Mutating a minibinder against a DUF1203 protein

The binder covers a patch of strands and loops on a DUF1203 domain-containing protein from Pseudonocardiales. A neighbouring leucine and proline offer a nonpolar surface, with several glutamates, two arginines and a histidine in the surrounding site. The 91-residue minibinder meets this patch with its first two helices.

Target sequence: MSFLIEAVPASYLDRIRSAGRDEAGNPLAPRIDEEGGTPLRCCLRESLPGERLLLIAYTPPGTAGAYAERGPLFVHAEDCPGYATVTEYPPGLAHRRQIVRAYDERGDMGEGALVEDGEQGAREIARLLAEPGVAIVHVRNVVAGCYNFCAHPA

Starting binder sequence: MSKEEKKKLKKFIKNYKELIRELKRAGEIPDDLMLKASNLIQKFNNVDSFSEDEIEEIKKEAFEIIEEMEEYLKKDERKKLRKKFDKFLKQ

In silico complex, binder last:
Amino acid sequence: MSFLIEAVPASYLDRIRSAGRDEAGNPLAPRIDEEGGTPLRCCLRESLPGERLLLIAYTPPGTAGAYAERGPLFVHAEDCPGYATVTEYPPGLAHRRQIVRAYDERGDMGEGALVEDGEQGAREIARLLAEPGVAIVHVRNVVAGCYNFCAHPA
Amino acid sequence: MSKEEKKKLKKFIKNYKELIRELKRAGEIPDDLMLKASNLIQKFNNVDSFSEDEIEEIKKEAFEIIEEMEEYLKKDERKKLRKKFDKFLKQ
């Protein structure tokens, strides 16, 4: 099944940067990522050495009730053009092992799977979105479990 | 790969990262080139599994990325970084 990738929206981040606080009320505190390699949810690639980043609390789309959650993620501290190739699994994160996790139309958690790379990730996302009742698929980091991006039916 | 070869590759990666930082600071690098630079660093994370041919291909890719990024620098910045660029290419 065809899918559309959604990063954290640039317009949402513009509002966060303008407000100076994230959605949980935490003050924004830009930090330089000296080593790089941090997955950035604004543009869906890993940071380069020397980029300035923000750690913010974010509520991913498509979950509800007891399954709703808010968690940490990194984005560029400055304006970022975002992720434009919405029909492709992000090539900048395709090397990473990830958890894919389906949610239904009510926002309840469904089937999940471990994927070893972006090729397997794209196949698994397409498979899950083809299942009856599945509305969205989250892609999350393996060890920490933090949200990276989601996929919608095309 | 031997311990000595692995140590040399890690130094190459460190030098690449340092040069990327300088080029990013000194120029306005397009997003697609930033992605290429980031993706190359990811390839280095698998250093233990690299063949000699794979290492040479990755080094070639690194040189191409650095040369392309340099084209987005102003003449003054390019001149300031010439020594670092030349040193990197000798690896």

All structures here are modelled, and every effect on binding comes from calculation rather than measurement. Each step mutates the best design so far, initially the starting binder.

1. The first step is p.Arg21Ile/p.Ser38Arg/p.Ile41Met. On binder helix 1, Arg21 forms a salt bridge with target Glu34 and lies against Pro49 and Gly50. On helix 2, Ser38 hydrogen-bonds to the target's Glu46 backbone and touches Leu48, while Ile41 rests on target Pro49. Predicted binding is weaker, and the mutations are dropped. The variant cannot be placed reliably; lost polar contacts may contribute, but no single mutation can be blamed.

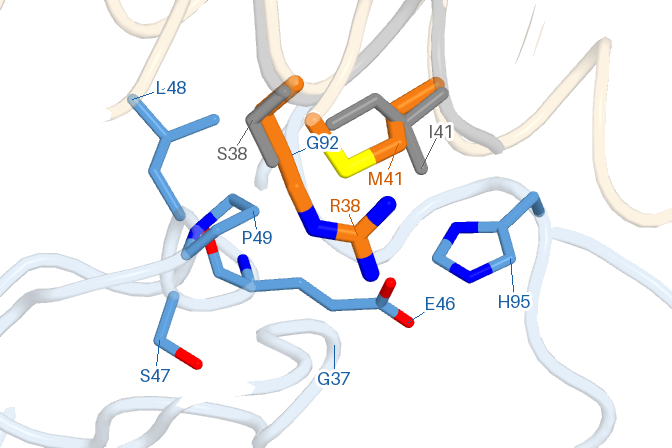
Mutations p.Ser38Arg/p.Ile41Met are overlaid on the earlier pose near target Glu46, Leu48 and Pro49, with old side chains gray, new ones orange and target residues blue. In every panel, a dashed line is a polar contact in that particular model; only those that persist from model to model count as bonds in the text.

2. In helix 2, p.Leu35Gln replaces a leucine that lies against target Arg45. The change is expected to reduce affinity, so leucine stays. No dependable arrangement emerges, but a polar amide may cover the hydrocarbon part of the arginine less well.

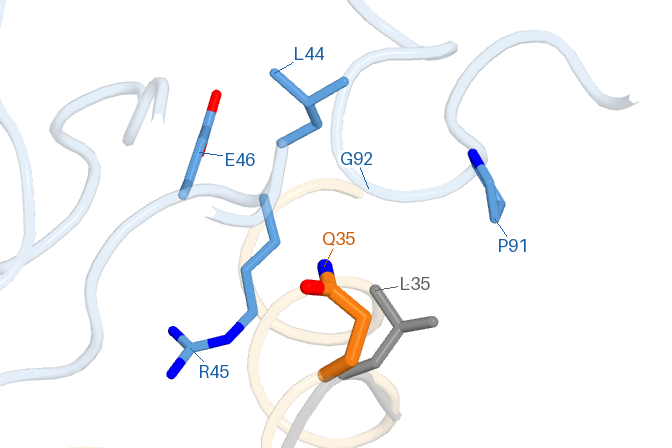
Mutation p.Leu35Gln is overlaid on the earlier pose near target Arg45 and Glu46.

3. Mutation p.Lys17Glu reverses the charge of a helix 1 residue touching target Pro49. Predicted binding weakens, and lysine is retained. The new contacts are uncertain, although repulsion from nearby target Glu35 is a plausible cause.

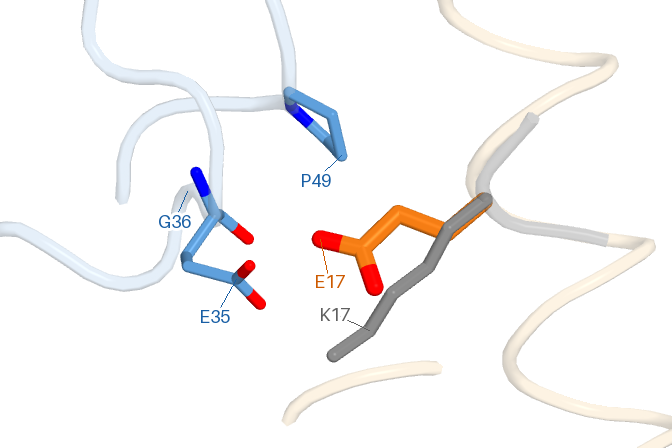
Mutation p.Lys17Glu is overlaid on the earlier pose beside target Glu35 and Pro49.

4. Next comes p.Arg21Ala/p.Asp31Glu/p.Leu35Phe. Binder Arg21 pairs with target Glu34, Asp31 on helix 2 grazes target Pro81, and Leu35 contacts target Arg45. The combination is expected to reduce affinity and is discarded. Its position on the target is unresolved. Alanine cannot form the salt bridge, but the other mutations could also matter.

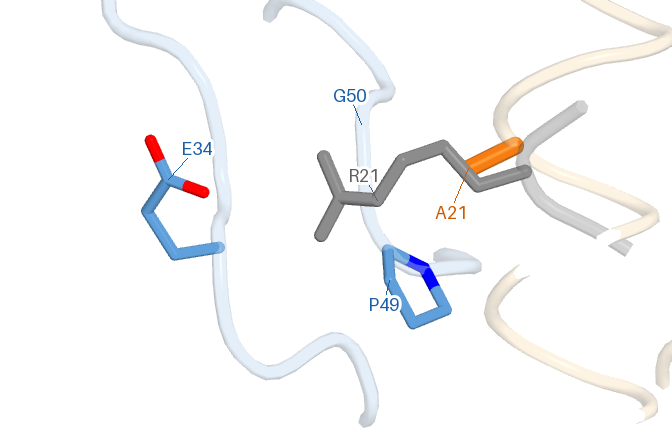
Mutation p.Arg21Ala is shown with target Glu34, Pro49 and Gly50.

5. With p.Ala37Gln, a longer side chain replaces the helix 2 methyl group resting on target Leu48. Predicted binding is weaker, so alanine remains. The model gives no trustworthy placement; glutamine may be too large or too polar for this spot.

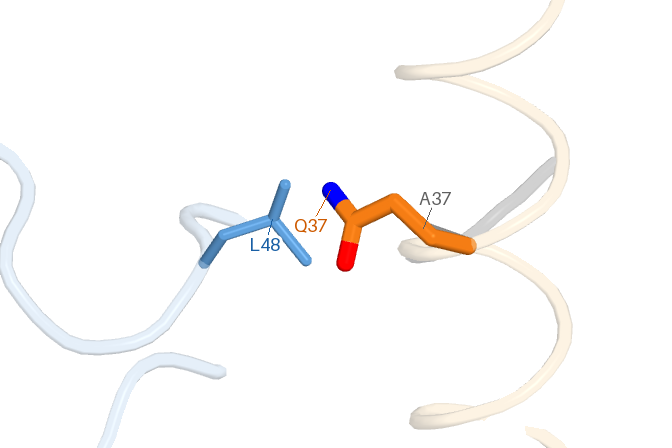
Mutation p.Ala37Gln is overlaid on the earlier pose beside target Leu48.

6. Mutation p.Gln42Arg alters a helix 2 glutamine that touches target Glu46 and His95 and hydrogen-bonds to His95 and the Gly92 backbone. It is expected to reduce affinity and is not kept. Arginine's contacts cannot be assigned with confidence, but its length may fit poorly here despite the nearby negative charge.

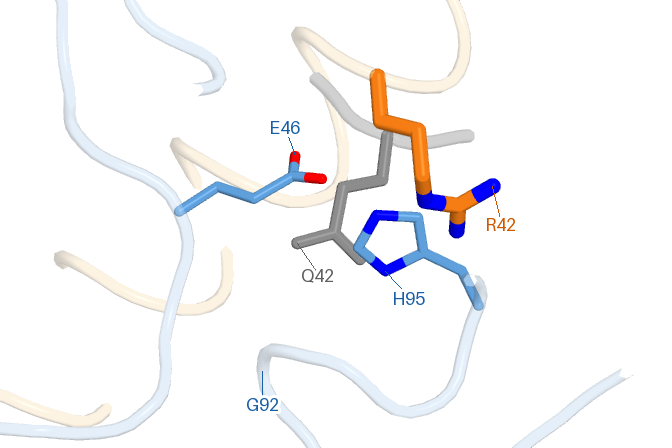
Mutation p.Gln42Arg is shown with target Glu46, Gly92 and His95.

7. At the same position, p.Gln42Ser replaces the glutamine contacting target Glu46, Gly92 and His95. Predicted binding is much stronger, making this the best design so far. Serine hydrogen-bonds to target Glu46 and His95 and sits against the histidine. Elsewhere, binder Lys24 gains a salt bridge to target Glu51, while binder Met34 and Ala37 lose their packing against target Arg45 and Leu48, respectively. A short hydroxyl side chain probably lets the helix settle differently while still supplying hydrogen bonds.

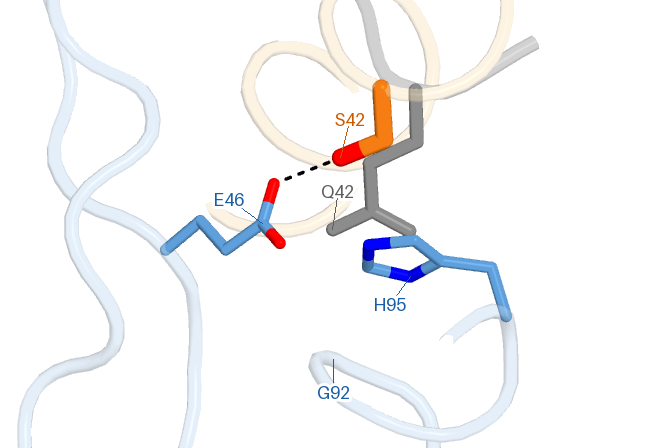
Mutation p.Gln42Ser is shown with target Glu46, Gly92 and His95.

8. Binder Asp31 now rests against target Pro81, and p.Asp31Trp puts a large aromatic group in its place. Predicted binding is much weaker, so aspartate stays. No reliable complex is available to explain the loss; this particular design may have difficulty accommodating the ring.

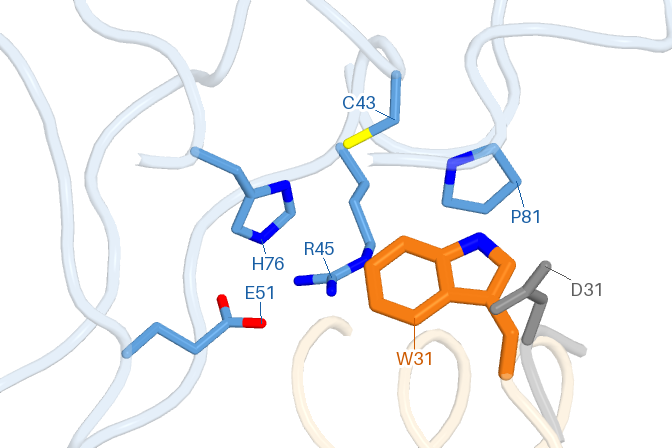
Mutation p.Asp31Trp is overlaid on the earlier pose near target Arg45, His76 and Pro81.

9. Mutation p.Ala37Val enlarges a side chain that now only brushes target Leu48. This is expected to reduce affinity, and alanine is kept. Valine does pack against the leucine, but binder Ile20 and Ser38 cease to do so. The extra bulk seems to gain its contact at its neighbours' expense.

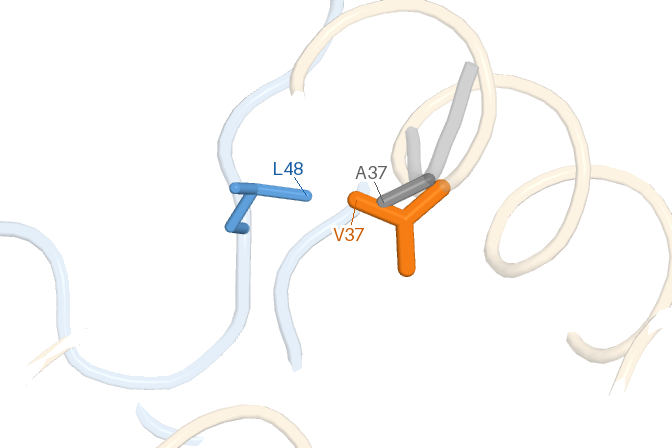
Mutation p.Ala37Val is shown with target Leu48.

10. Helix 2 receives p.Asn39Ile/p.Ile41Leu/p.Asn45Lys. Binder Asn39 skims target Pro91 and Gly92, Ile41 lies on target Pro49, and Asn45 has no consistent partner. Predicted binding is stronger, and all three are carried forward. Ile39 packs against target Pro91 and Gly92, Leu41 lightly touches target Ser47 through Pro49, and Lys45 forms a salt bridge with target Glu46, though close to the positive Arg96. Binder Ala37 regains target Leu48, while the Lys24 bridge to target Glu51 and the Ser42 hydrogen bond to target Glu46 disappear. The new packing and charge pair may outweigh these losses, but their contributions cannot be separated.

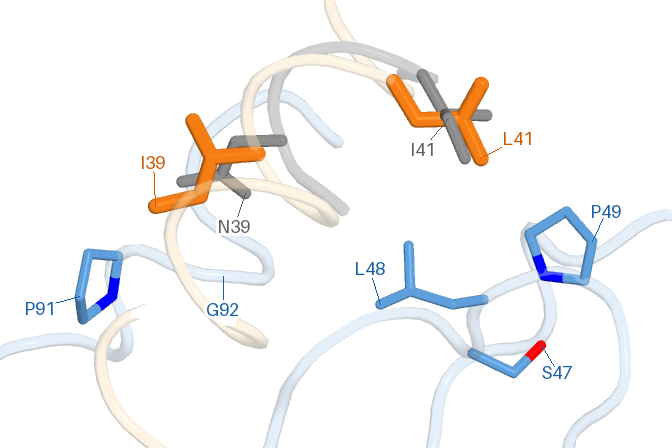
Mutations p.Asn39Ile/p.Ile41Leu are shown with target Leu48, Pro49, Pro91 and Gly92.

11. This step combines p.Arg21Leu/p.Ala37Phe/p.Ile39Leu. Binder Arg21 engages both the side chain and backbone of target Glu34 and touches Pro49 and Gly50; Ala37 meets target Leu48, and Ile39 covers target Pro91 and Gly92. The set is expected to reduce affinity greatly and is dropped. On the target, Leu21 retains only Pro49 and Leu39 only Gly92. Phe37 contacts target Leu48, which binder Ser38 loses. Binder Lys24 and Met34 regain target Glu51 and Arg45, respectively, apparently too little compensation for the lost polar bonds and possible crowding.

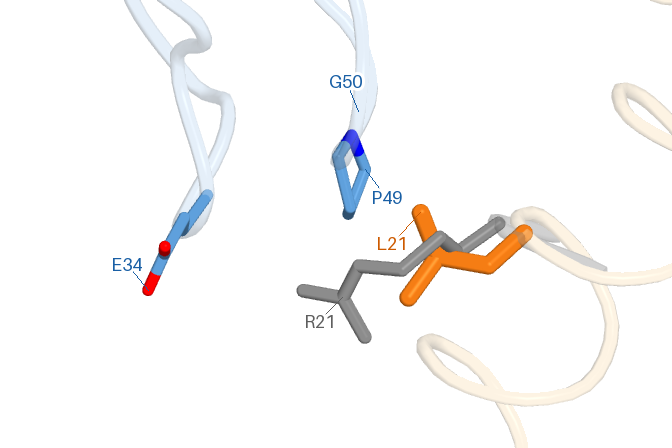
Mutation p.Arg21Leu is shown with target Glu34, Pro49 and Gly50.

12. On helix 1, p.Lys24Val replaces a lysine in only marginal contact with target Glu51. The mutation is expected to enhance affinity and joins the best design so far. Valine nestles against target Leu48, Gly50 and Glu51. Binder Lys17 also gains a hydrogen bond to the target's Glu35 backbone, and Met34 reaches target Glu51. Compact nonpolar packing probably serves better here than a flexible lysine whose salt bridge comes and goes.

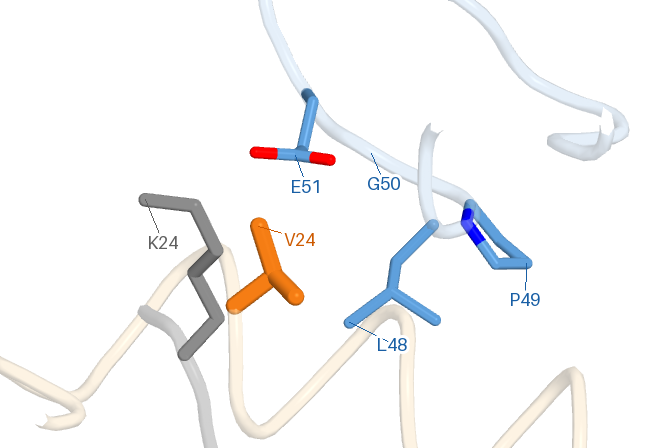
Mutation p.Lys24Val is shown with target Leu48, Gly50 and Glu51.

13. Mutation p.Lys17Arg exchanges a lysine that touches target Pro49 and holds Glu35 through a salt bridge and a backbone hydrogen bond. Predicted binding is essentially unchanged, so lysine stays. Arginine preserves these interactions and adds packing against Glu35, suggesting that either positive side chain can fill the role.

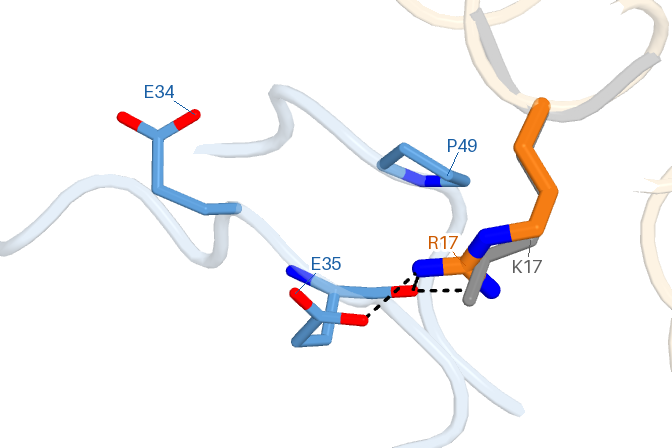
Mutation p.Lys17Arg is shown with target Glu34, Glu35 and Pro49.

14. In helix 1, p.Leu19Val shortens a residue with no persistent target contact. Expected affinity is about the same, and leucine is retained. Valine likewise makes no lasting contact. Binder Arg21 loses its hydrogen bond to the target's Glu34 backbone, apparently at little cost.

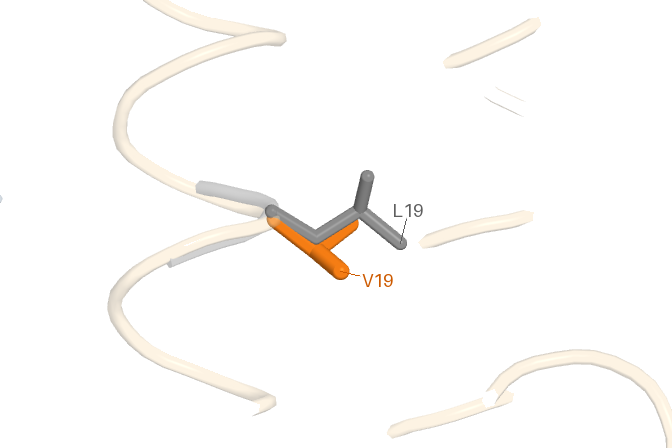
Mutation p.Leu19Val is shown, with no target residue near enough to draw.

15. The next combination is p.Val24Glu/p.Asp31Val/p.Ala37Ser. Binder Val24 contacts target Leu48, Gly50 and Glu51, Asp31 touches target Pro81, and Ala37 rests on target Leu48. Predicted binding is far weaker, and none is kept. The variant's placement is uncertain. A negative charge beside target Glu51 and added polarity around Leu48 are plausible causes, although neither is isolated.

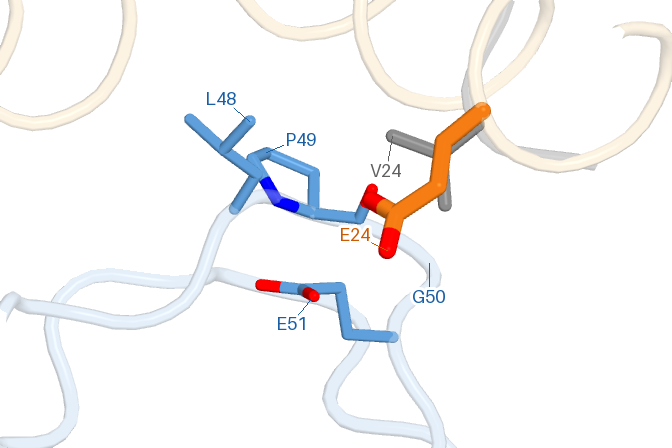
Mutation p.Val24Glu is overlaid on the earlier pose near target Leu48, Gly50 and Glu51.

16. Mutation p.Asp31Trp returns, again replacing an aspartate against target Pro81, now in a binder that includes steps 10 and 12. Predicted binding hardly changes, so aspartate remains. Tryptophan lies against target Arg45, His76 and Pro81, yet the broader contact brings no evident benefit. The contrast with step 8 suggests that tolerance of this ring depends on the rest of the interface.

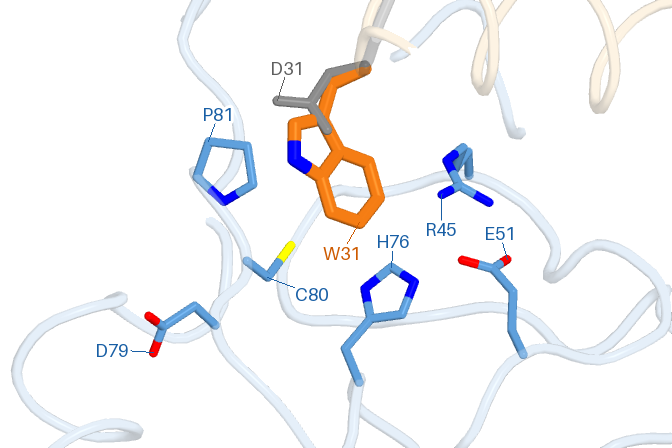
Mutation p.Asp31Trp is shown with target Arg45, His76 and Pro81.

The best design overall comes from step 12 and carries p.Lys24Val/p.Asn39Ile/p.Ile41Leu/p.Gln42Ser/p.Asn45Lys. Its predicted binding is much stronger than that of the starting binder, and its interface is modelled with confidence.

Final binder sequence: MSKEEKKKLKKFIKNYKELIRELVRAGEIPDDLMLKASILLSKFKNVDSFSEDEIEEIKKEAFEIIEEMEEYLKKDERKKLRKKFDKFLKQ

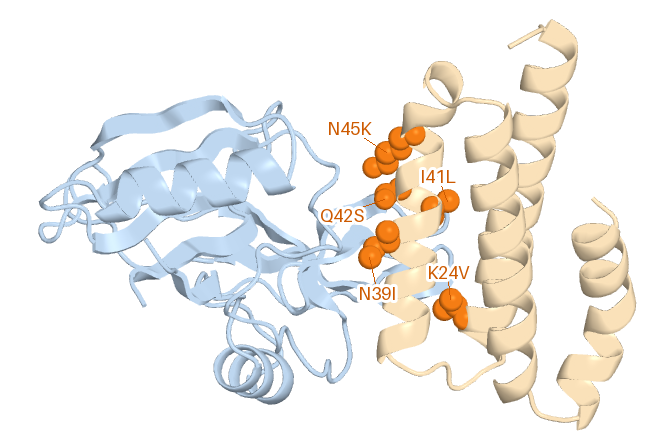
The final complex shows the target in pale blue and the binder in pale orange, with side chains that differ from the start as orange spheres.

The predictions favor a binder that closely surrounds target Leu48 and Pro49. Binder Ile20, Val24, Met34, Ala37 and Ser38 gather around the leucine, with Ser38 also bonding to the target's Glu46 backbone, while binder Lys17, Arg21 and Leu41 cover the proline. Position 24 suits a compact nonpolar side chain, and position 37 does best as alanine. Farther out, binder Leu35 packs against target Arg45, and Ile39 against target Pro91 and Gly92.

Around this packing, the favored design places positive side chains at binder positions 17, 21 and 45, facing target Glu35, Glu34 and Glu46, respectively, and a small polar serine at 42 beside target His95. Support for the choices at 21, 38, 39, 41 and 45 comes only from combined mutations and modelled contacts. The predictions discourage negative charge at 17 and possibly 24, glutamine at 35, extra bulk at 37 and long side chains at 42, while tryptophan at 31 is neutral at best.